The target is an IS110 family transposase from Pseudomonas, possibly just one domain of it. Its site includes a strand (Phe27 to Arg30), the preceding loop (Ile24 to Gln26) and a helix bearing Glu34, Gln38, Cys42 and Glu45.

Target sequence: MISYFVGLDVSKATLDVGFLPESIPQFQVRNDSEGFAQLIACLNELEVERVLLEATGGYERAVFKALRLEGLNVVRVNPRRCRDYASAMGKIAKTDKIDAQMLARFARDFEDCRR

The binder is a nanobody, starting as: EVQLQASGGGLVQAGGSLRLSCAASGRTAFIIGYAWFRQAPGKEREFVTAIQKTGDSTSYTDSVKGRFTISRDNAKNTVYLEMNSLKPEDTAVYYCATAYRVLDDGDYKPSSFAYWGQGTQVTVSS

This is the structural model for those sequences.
């Protein structure tokens, strides 16, 4: 039984979905109700330990709600924590964006202090 | 974990028709879209047509436009290619593939596709 950690890179029009382990190719859906349904269908075929995305106060709100209502362990993390994680992992990109694969790694290493 | 099985190829005279089908099995929830590619002997694999699993988006390479029609049956996880007015230059191995991303931006490189069938031969005689 393989458990997956999932990172969501949320954009205005699309969601990029990354996995750890990387046995599942990264894929992309629309950032709308149809895309949420596709994403949920995919995740329900897996053992998903955690889904992680940045809390940007914008385009991520709808998908966060949809995943939480589905009962998935989804967490929102402020962008500063995501950048600190990326720096600690030695992936200091010149870009200011954290991709879906980095978010999946953060989902694995995330400490859930609220439980 | 997705398997694609293409069928329906064969030998046909120019001007004739063929219908290809490609059935997906396994973890089909991951399929975002389907495409057909083809590869003639001595040539690179080239894009033919694509369809998204949801919505109305389709695309065709110019050389098949008006002659080929892609369709899907999501209940059967199957994509089809109806080929009419076939020409000798359509002779190739036809491959079906699944997309792992939205196909809205016109990027139809093979690297955009997650799983591939083994192909089915189409031969068009003059």
């Amino acid at each position: 039984m393989i458990s997956y950690f999932v990172g969501l890179d949320v954009s205005k029009a699309t969601l990029d979905v990354g996995f750890l382990p990387e046995s599942i190719p990264q894929f992309q859906v629309r950032n709308d109700s149809e895309g949420f349904a596709q994403l949920i269908a995919c995740l329900n075929e897996l053992e998903v330990e955690r889904v992680l995305l940045e809390a940007t106060g914008g385009y991520e709100r709808a998908v966060f709600k949809a995943l939480r209502l589905e009962g998935l362990n989804v967490v929102r993390v402020n962008p500063r924590r995501c950048r600190d994680y990326a720096s600690a992992m030695g992936k200091i990109a010149k870009t200011d964006k954290i991709d879906a694969q980095m978010l999946a790694r953060f989902a694995r290493d995330f400490e859930d202090c609220r439980r | 974990e997705v398997q694609l099985q293409a069928s329906g190829g064969g030998l046909v005279q120019a001007g004739g028709s063929l219908r290809l089908s490609c059935a997906a099995s396994g973890r089909t929830a991951f399929i975002i879209g389907y495409a057909w590619f083809r590869q003639a002997p001595g040539k690179e694999r080239e894009f033919v047509t694509a369809i998204q699993k949801t919505g109305d988006s389709t695309s065709y390479t110019d050389s098949v436009k008006g002659r080929f029609t892609i369709s899907r049956d999501n209940a059967k996880n199957t994509v089809y290619l109806e080929m009419n007015s076939l020409k000798p230059e359509d002779t190739a191995v036809y491959y079906c593939a699944t997309a792992y991303r939205v196909l809205d931006d016109g990027d139809y490189k093979p690297s955009s596709f997650a799983y591939w069938g083994q192909g089915t031969q189409v031969t068009v005689s003059s």

All structures and binding effects here are computed estimates, untested by experiment. Numbering runs sequentially along each chain, without an antibody scheme. Substitutions are always in the nanobody, and the residues it touches belong to the target.

END_OF_INTRO

## Trial 1: positions 30 and 101

p.Phe30Leu + p.Arg101Trp replaces a CDR1 ring lying against target Phe19, Ile24, Phe27, Cys42 and Leu46, and a CDR3 arginine touching Gln28. Honestly, the mutant looks like a large step backward in predicted binding. It has no reliable modelled placement; a smaller hydrophobic anchor or the lost charge could be responsible.

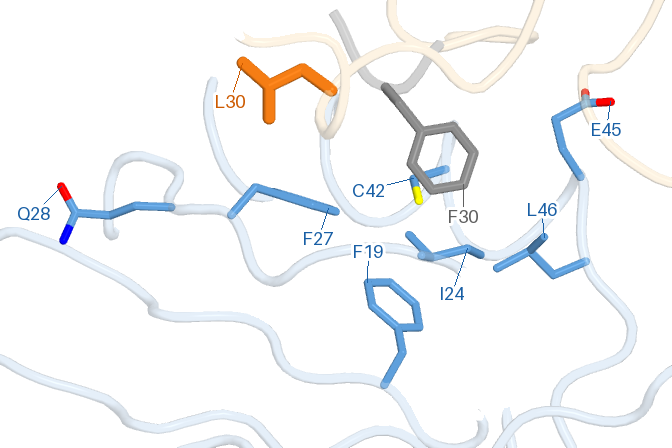
p.Phe30Leu near target Phe19, Ile24 and Phe27, with the old side chain gray, the new one orange and target residues blue. Only one of the repeated predictions is pictured each time, with dashes for its possible hydrogen bonds; the text counts only contacts that most of the models share.

## Trial 2: positions 32, 54, 100 and 101

In p.Ile32Thr + p.Thr54Met + p.Tyr100Ser + p.Arg101Met, Ile32 and Tyr100 start against target Phe27, Tyr100 and Arg101 meet Gln28, and CDR2's Thr54 grazes the helix. The binding outlook is likely negative. Ser100 adds a hydrogen bond to Gln26's backbone and Met54 reaches Gln38, but Thr32 and Met101 make only faint contact, perhaps cancelling those additions.

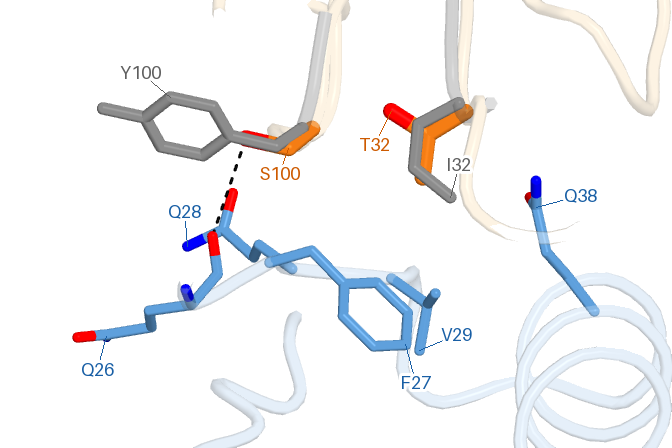
p.Tyr100Ser and p.Ile32Thr near target Gln26, Phe27 and Gln28.

## Trial 3: positions 101 and 102

p.Arg101Leu + p.Val102Asp alters two neighbors touching target Gln28; Val102 also hydrogen-bonds to it through the backbone and lies against Val29 and Arg30. Once these are made, the predicted interaction is severely undermined. No dependable arrangement emerges, possibly because aspartate is costly to bury where valine sat.

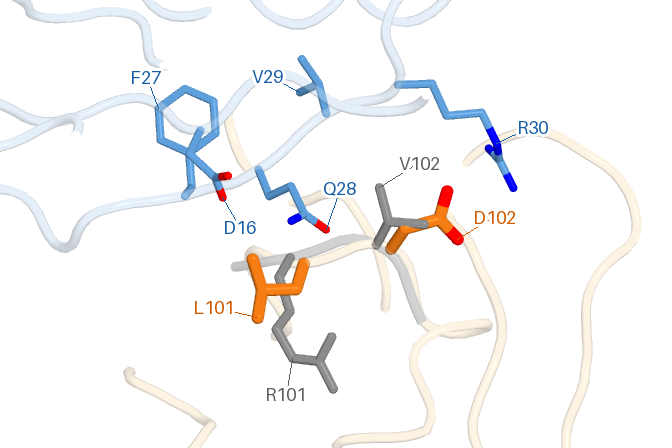
p.Val102Asp and p.Arg101Leu near target Gln28 and Arg30, overlaid on the earlier pose.

## Trial 4: positions 30 and 104

p.Phe30Tyr + p.Asp104Gly changes the ring in the target's hydrophobic patch and a CDR3 aspartate without a steady partner. The computed binding call is a large loss, with docking left uncertain. The added hydroxyl may suit that patch poorly, or glycine may loosen CDR3.

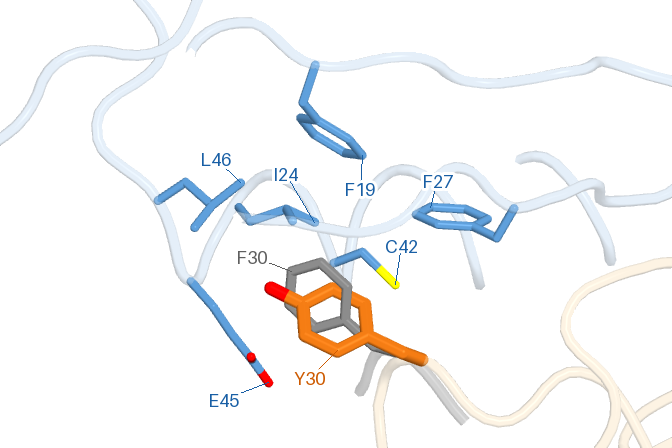
p.Phe30Tyr near target Phe19, Phe27 and Leu46.

## Trial 5: positions 54 and 102

p.Thr54Arg + p.Val102Leu lengthens a threonine skimming target Arg30, Glu34 and Gln38, and the valine on the strand. The predicted effect on binding, judged against the working design, is a reduction. Arg54 contacts Gln38, while Leu102 keeps valine's neighbors but loses the backbone hydrogen bond to Gln28, a plausible cost.

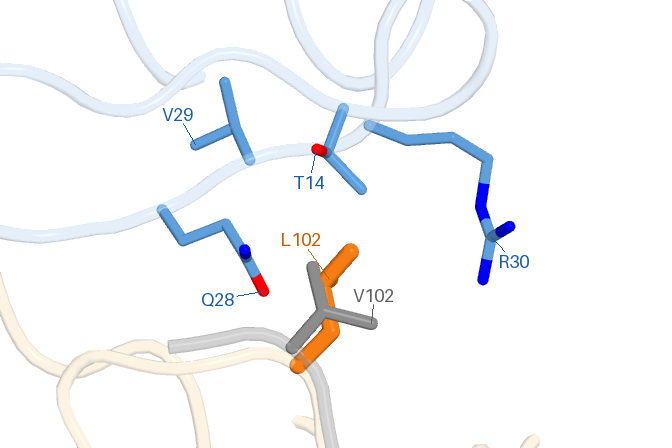
p.Val102Leu near target Gln28, Val29 and Arg30.

## Trial 6: positions 29 and 52

p.Ala29Thr + p.Gln52Glu replaces an alanine against target Cys42 and Glu45, and a CDR2 glutamine brushing Arg30. Honestly, this mutant looks like an improvement in predicted binding, and it becomes the working design. Thr29 adds contact with Ala41 and a hydrogen bond to Glu45, while Glu52 forms a salt bridge with Arg30. Both supply complementary polar partners, so either may help.

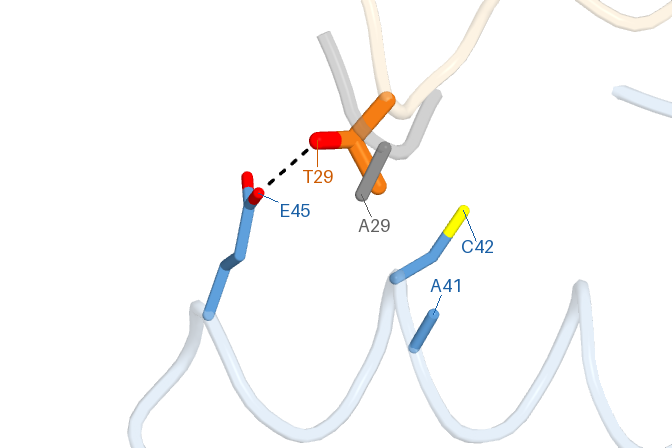
p.Ala29Thr near target Ala41, Cys42 and Glu45.

## Trial 7: positions 32 and 101

p.Ile32Trp + p.Arg101Tyr acts on Ile32, now touching target Phe27 and Gln38, and Arg101, which now pairs with Asp16 besides touching Gln28. The binding outlook is likely strongly negative. The model finds no convincing complex; tryptophan may crowd the space between strand and helix, and tyrosine cannot form a salt bridge.

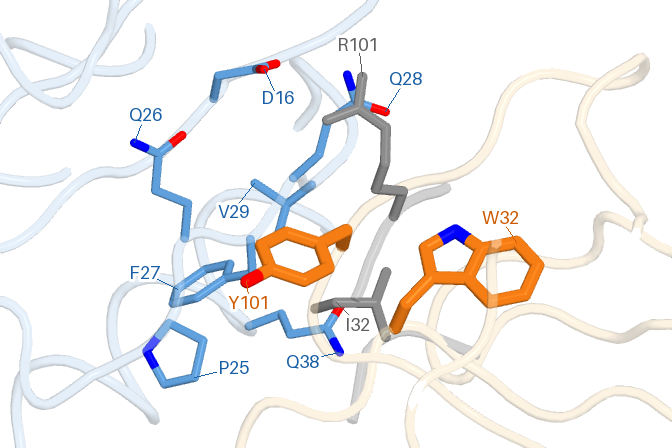
p.Arg101Tyr and p.Ile32Trp near target Asp16, Phe27 and Gln38, overlaid on the earlier pose.

## Trial 8: positions 30 and 102

p.Phe30Tyr + p.Val102Lys changes the ring against target Ile24, Phe27, Cys42 and Leu46, and the valine along Gln28 to Arg30. With these made, the modelled interaction is badly weakened and its geometry unresolved. Besides tyrosine's hydroxyl, repulsion between lysine and target Arg30 is a suspect.

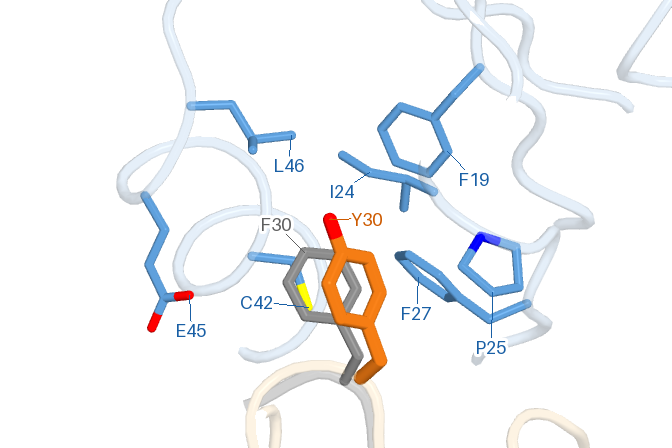
p.Phe30Tyr near target Ile24, Phe27 and Leu46, overlaid on the earlier pose.

## Trial 9: positions 55 and 102

p.Gly55Tyr + p.Val102Phe replaces two residues whose backbones hydrogen-bond to the target, at Glu34 and Gln28 respectively. The computed binding call is a heavy loss. Tyr55 touches Arg30 and Glu34 and hydrogen-bonds to Asp32, and Phe102 reaches Thr14. Both backbone bonds disappear, however, suggesting that extra bulk displaces the loops.

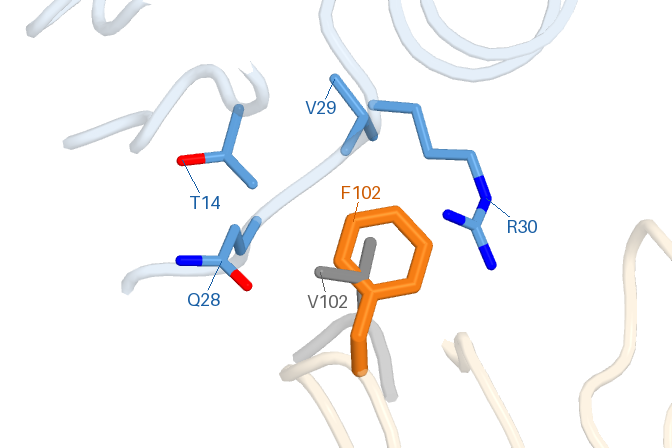
p.Val102Phe near target Thr14, Gln28 and Arg30.

## Trial 10: positions 29 and 30

p.Thr29Arg + p.Phe30Tyr changes the threonine bonded to target Glu45 and the adjacent ring against Phe27. The expected effect on binding is a steep reduction, with no trustworthy placement. Arginine may be too long here, and Tyr30 has now accompanied large predicted losses with three different partner substitutions.

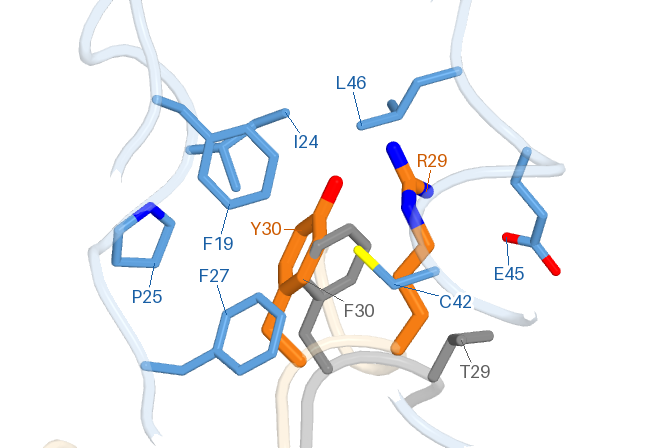
p.Phe30Tyr and p.Thr29Arg near target Phe27, Cys42 and Glu45.

## Trial 11: positions 30, 32, 100 and 101

p.Phe30Ile + p.Ile32Val + p.Tyr100Asn + p.Arg101Lys trims three residues surrounding target Phe27, plus the arginine paired with Asp16. Honestly, the mutant looks like a step forward in modelled binding, and all four carry into the working design.

Ile30 rests on Pro25 and Phe27, Val32 makes only light contact, and Asn100 preserves the backbone-to-backbone bond with Gln28. Lys101 touches Gln28 without the Asp16 bridge, and Val102 loses its packing against Gln28. Elsewhere, nanobody Arg27 gains contact with Ile24 and a salt bridge to Glu45, while Thr29's backbone bonds to Gln38. The smaller side chains may collectively let CDR1 settle against the helix.

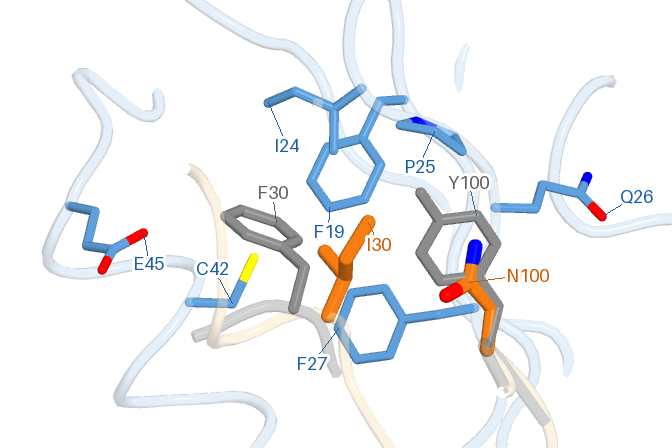
p.Phe30Ile and p.Tyr100Asn near target Pro25 and Phe27.

## Trial 12: positions 29 and 101

p.Thr29Ala + p.Lys101Arg restores two starting residues, replacing the threonine on the target helix and the lysine against Gln28. The binding outlook is likely negative. Arg101 still touches Gln28, and Val102 regains packing there. Ala29 keeps Cys42 and the backbone bond to Gln38 but loses Ala41 and Glu45, the likelier explanation.

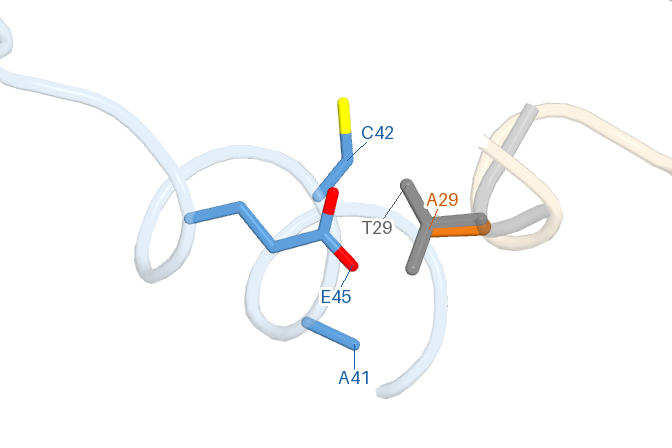
p.Thr29Ala near target Ala41, Cys42 and Glu45.

## Trial 13: positions 32 and 100

p.Val32Thr + p.Asn100Asp changes a valine skimming the target strand and an asparagine against Phe27. Once these are made, the predicted interaction is sharply undermined, and no credible complex remains. Shapes hardly change, so added polarity and charge beside the aromatic ring may be the problem.

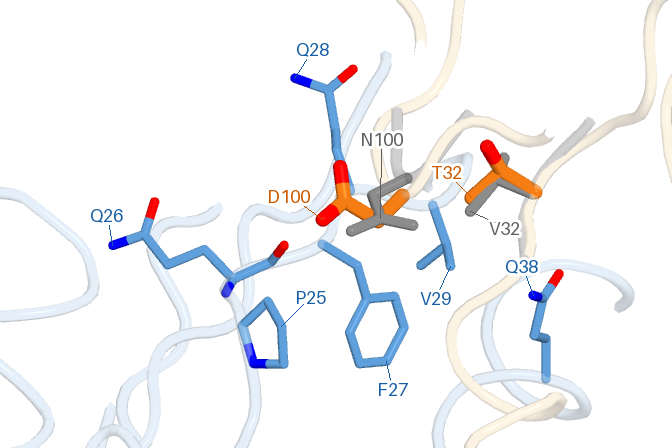
p.Asn100Asp and p.Val32Thr near target Phe27 and Gln28, overlaid on the earlier pose.

## Trial 14: positions 29, 52, 100 and 102

p.Thr29Asn + p.Glu52Met + p.Asn100Trp + p.Val102Ile alters Thr29 on the target helix, Glu52 paired with Arg30, and two CDR3 residues bonded to Gln28. The computed binding call is a major loss. The hydrogen bonds persist, but Met52 has no steady partner, Ile102 loses Thr14 and Arg30, and nanobody Arg27 no longer pairs with Glu45. Losing both salt bridges probably matters.

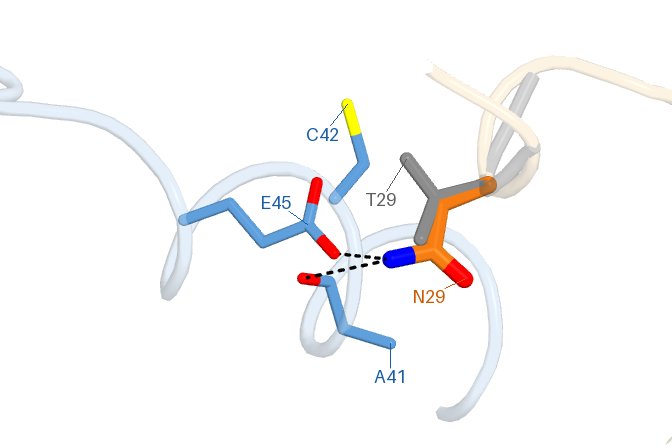
p.Thr29Asn near target Ala41, Cys42 and Glu45.

## Trial 15: positions 33 and 54

p.Gly33Ala + p.Thr54Asn replaces a CDR1 glycine lacking steady target contact and a threonine against Glu34. The predicted effect on binding is an improvement, and both join the working design. Asn54 keeps Glu34 and adds a hydrogen bond to Gln38, as suits a short amide. Ala33 still has no steady partner but might stiffen the loop.

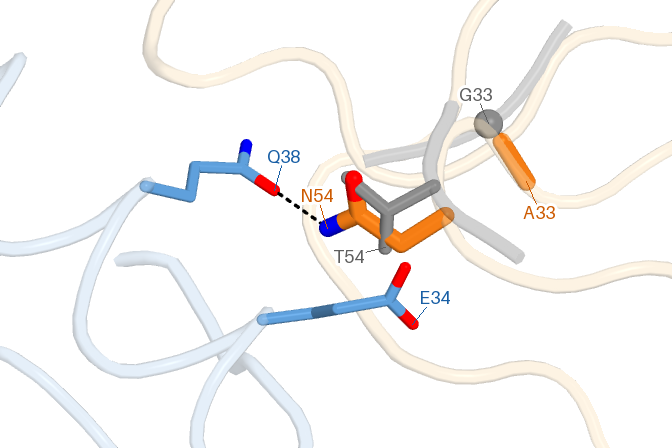
p.Thr54Asn and p.Gly33Ala near target Glu34 and Gln38.

## Trial 16: positions 27, 29, 53 and 54

In p.Arg27Asn + p.Thr29Gln + p.Lys53Tyr + p.Asn54Lys, Arg27 and Thr29 start bonded to target Glu45, while Lys53 grazes Gln38 and Asn54 hydrogen-bonds to it. Honestly, the mutant looks like a big setback in predicted binding. Asn27 and Asn100 bond to the backbones of Ser23 and Gln26, and Tyr53 contacts Gln38. However, Gln29 retains only Cys42 and Lys54 merely brushes Glu34, so the lost helix bonds apparently outweigh the additions.

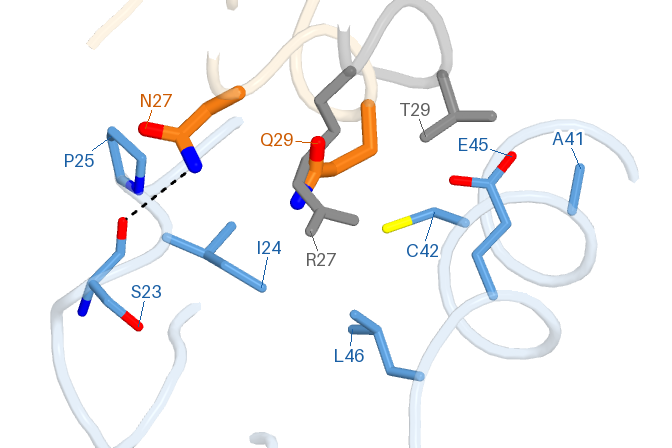
p.Thr29Gln and p.Arg27Asn near target Ser23, Cys42 and Glu45.

## Trial 17: positions 30, 55, 102 and 115

p.Ile30Leu + p.Gly55Asn + p.Val102Pro + p.Tyr115His changes Ile30 against target Pro25 and Phe27, Val102 on the strand, and two residues skimming Glu34 and Pro25. The binding outlook is likely very negative, with no secure placement. Proline lacks a backbone amide hydrogen and could disrupt bonding to Gln28, though any of the four may contribute.

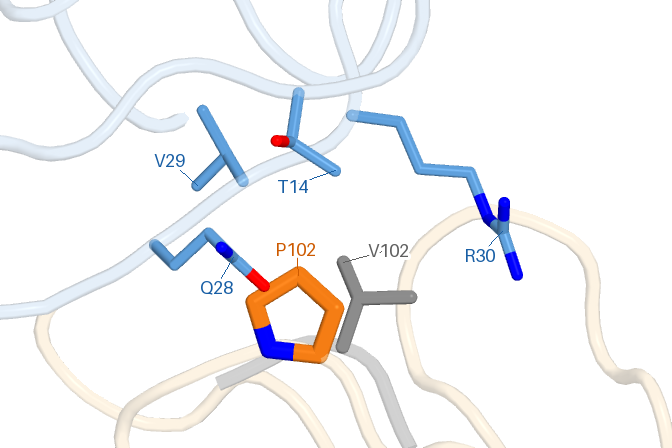
p.Val102Pro near target Gln28 and Arg30, overlaid on the earlier pose.

## Trial 18: positions 30 and 32

p.Ile30Met + p.Val32Pro replaces two branched residues, one resting on target Phe27 and one grazing it. With these made, the modelled interaction is greatly weakened and the docking uncertain. Proline may distort CDR1, and flexible methionine may fit less well than isoleucine.

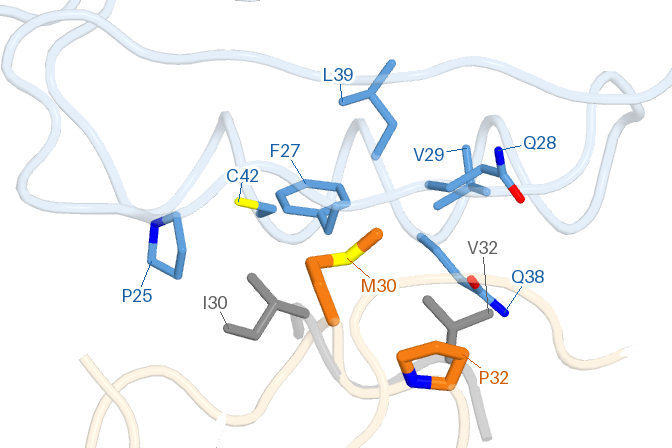
p.Ile30Met and p.Val32Pro near target Pro25, Phe27 and Gln38.

## What the predictions favor

The best design comes from trial 15 and also carries the substitutions of trials 6 and 11. It is predicted to bind far better than the start, with a confidently modelled interface.

Final sequence: EVQLQASGGGLVQAGGSLRLSCAASGRTTIIVAYAWFRQAPGKEREFVTAIEKNGDSTSYTDSVKGRFTISRDNAKNTVYLEMNSLKPEDTAVYYCATANKVLDDGDYKPSSFAYWGQGTQVTVSS

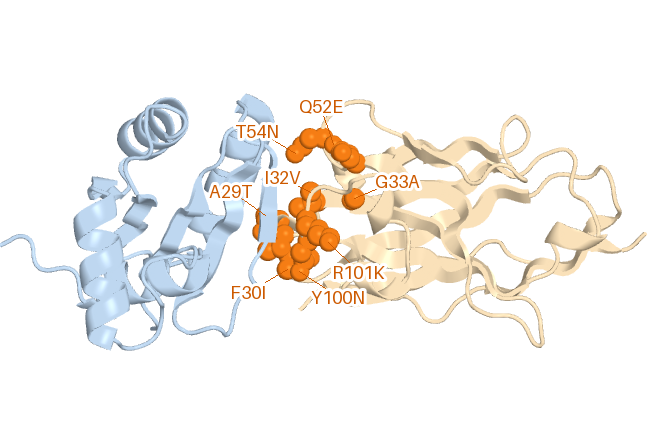
The final complex, with the target pale blue, the nanobody pale orange and side chains differing from the start as orange spheres.

Substitutions always came in groups, so individual preferences remain inferences. Along the target strand, the predictions favor backbone bonds to Gln28 from nanobody Asn100 and Val102, a positive residue at 101, and compact, branched hydrophobics at 30 and 32 beside Phe27. Target Arg30 suits an acidic partner at 52. On the helix, they favor Arg27 and Thr29 engaging Glu45, with Gln38 bonded by Asn54 and the backbones of Thr29 and Ile31.

The predictions discourage tyrosine at 30, uncharged residues at 101, long side chains at 54, proline at 32 and any tested replacement of Gly55 or Val102. Above all, avoid trading these hydrogen bonds and salt bridges for extra bulk.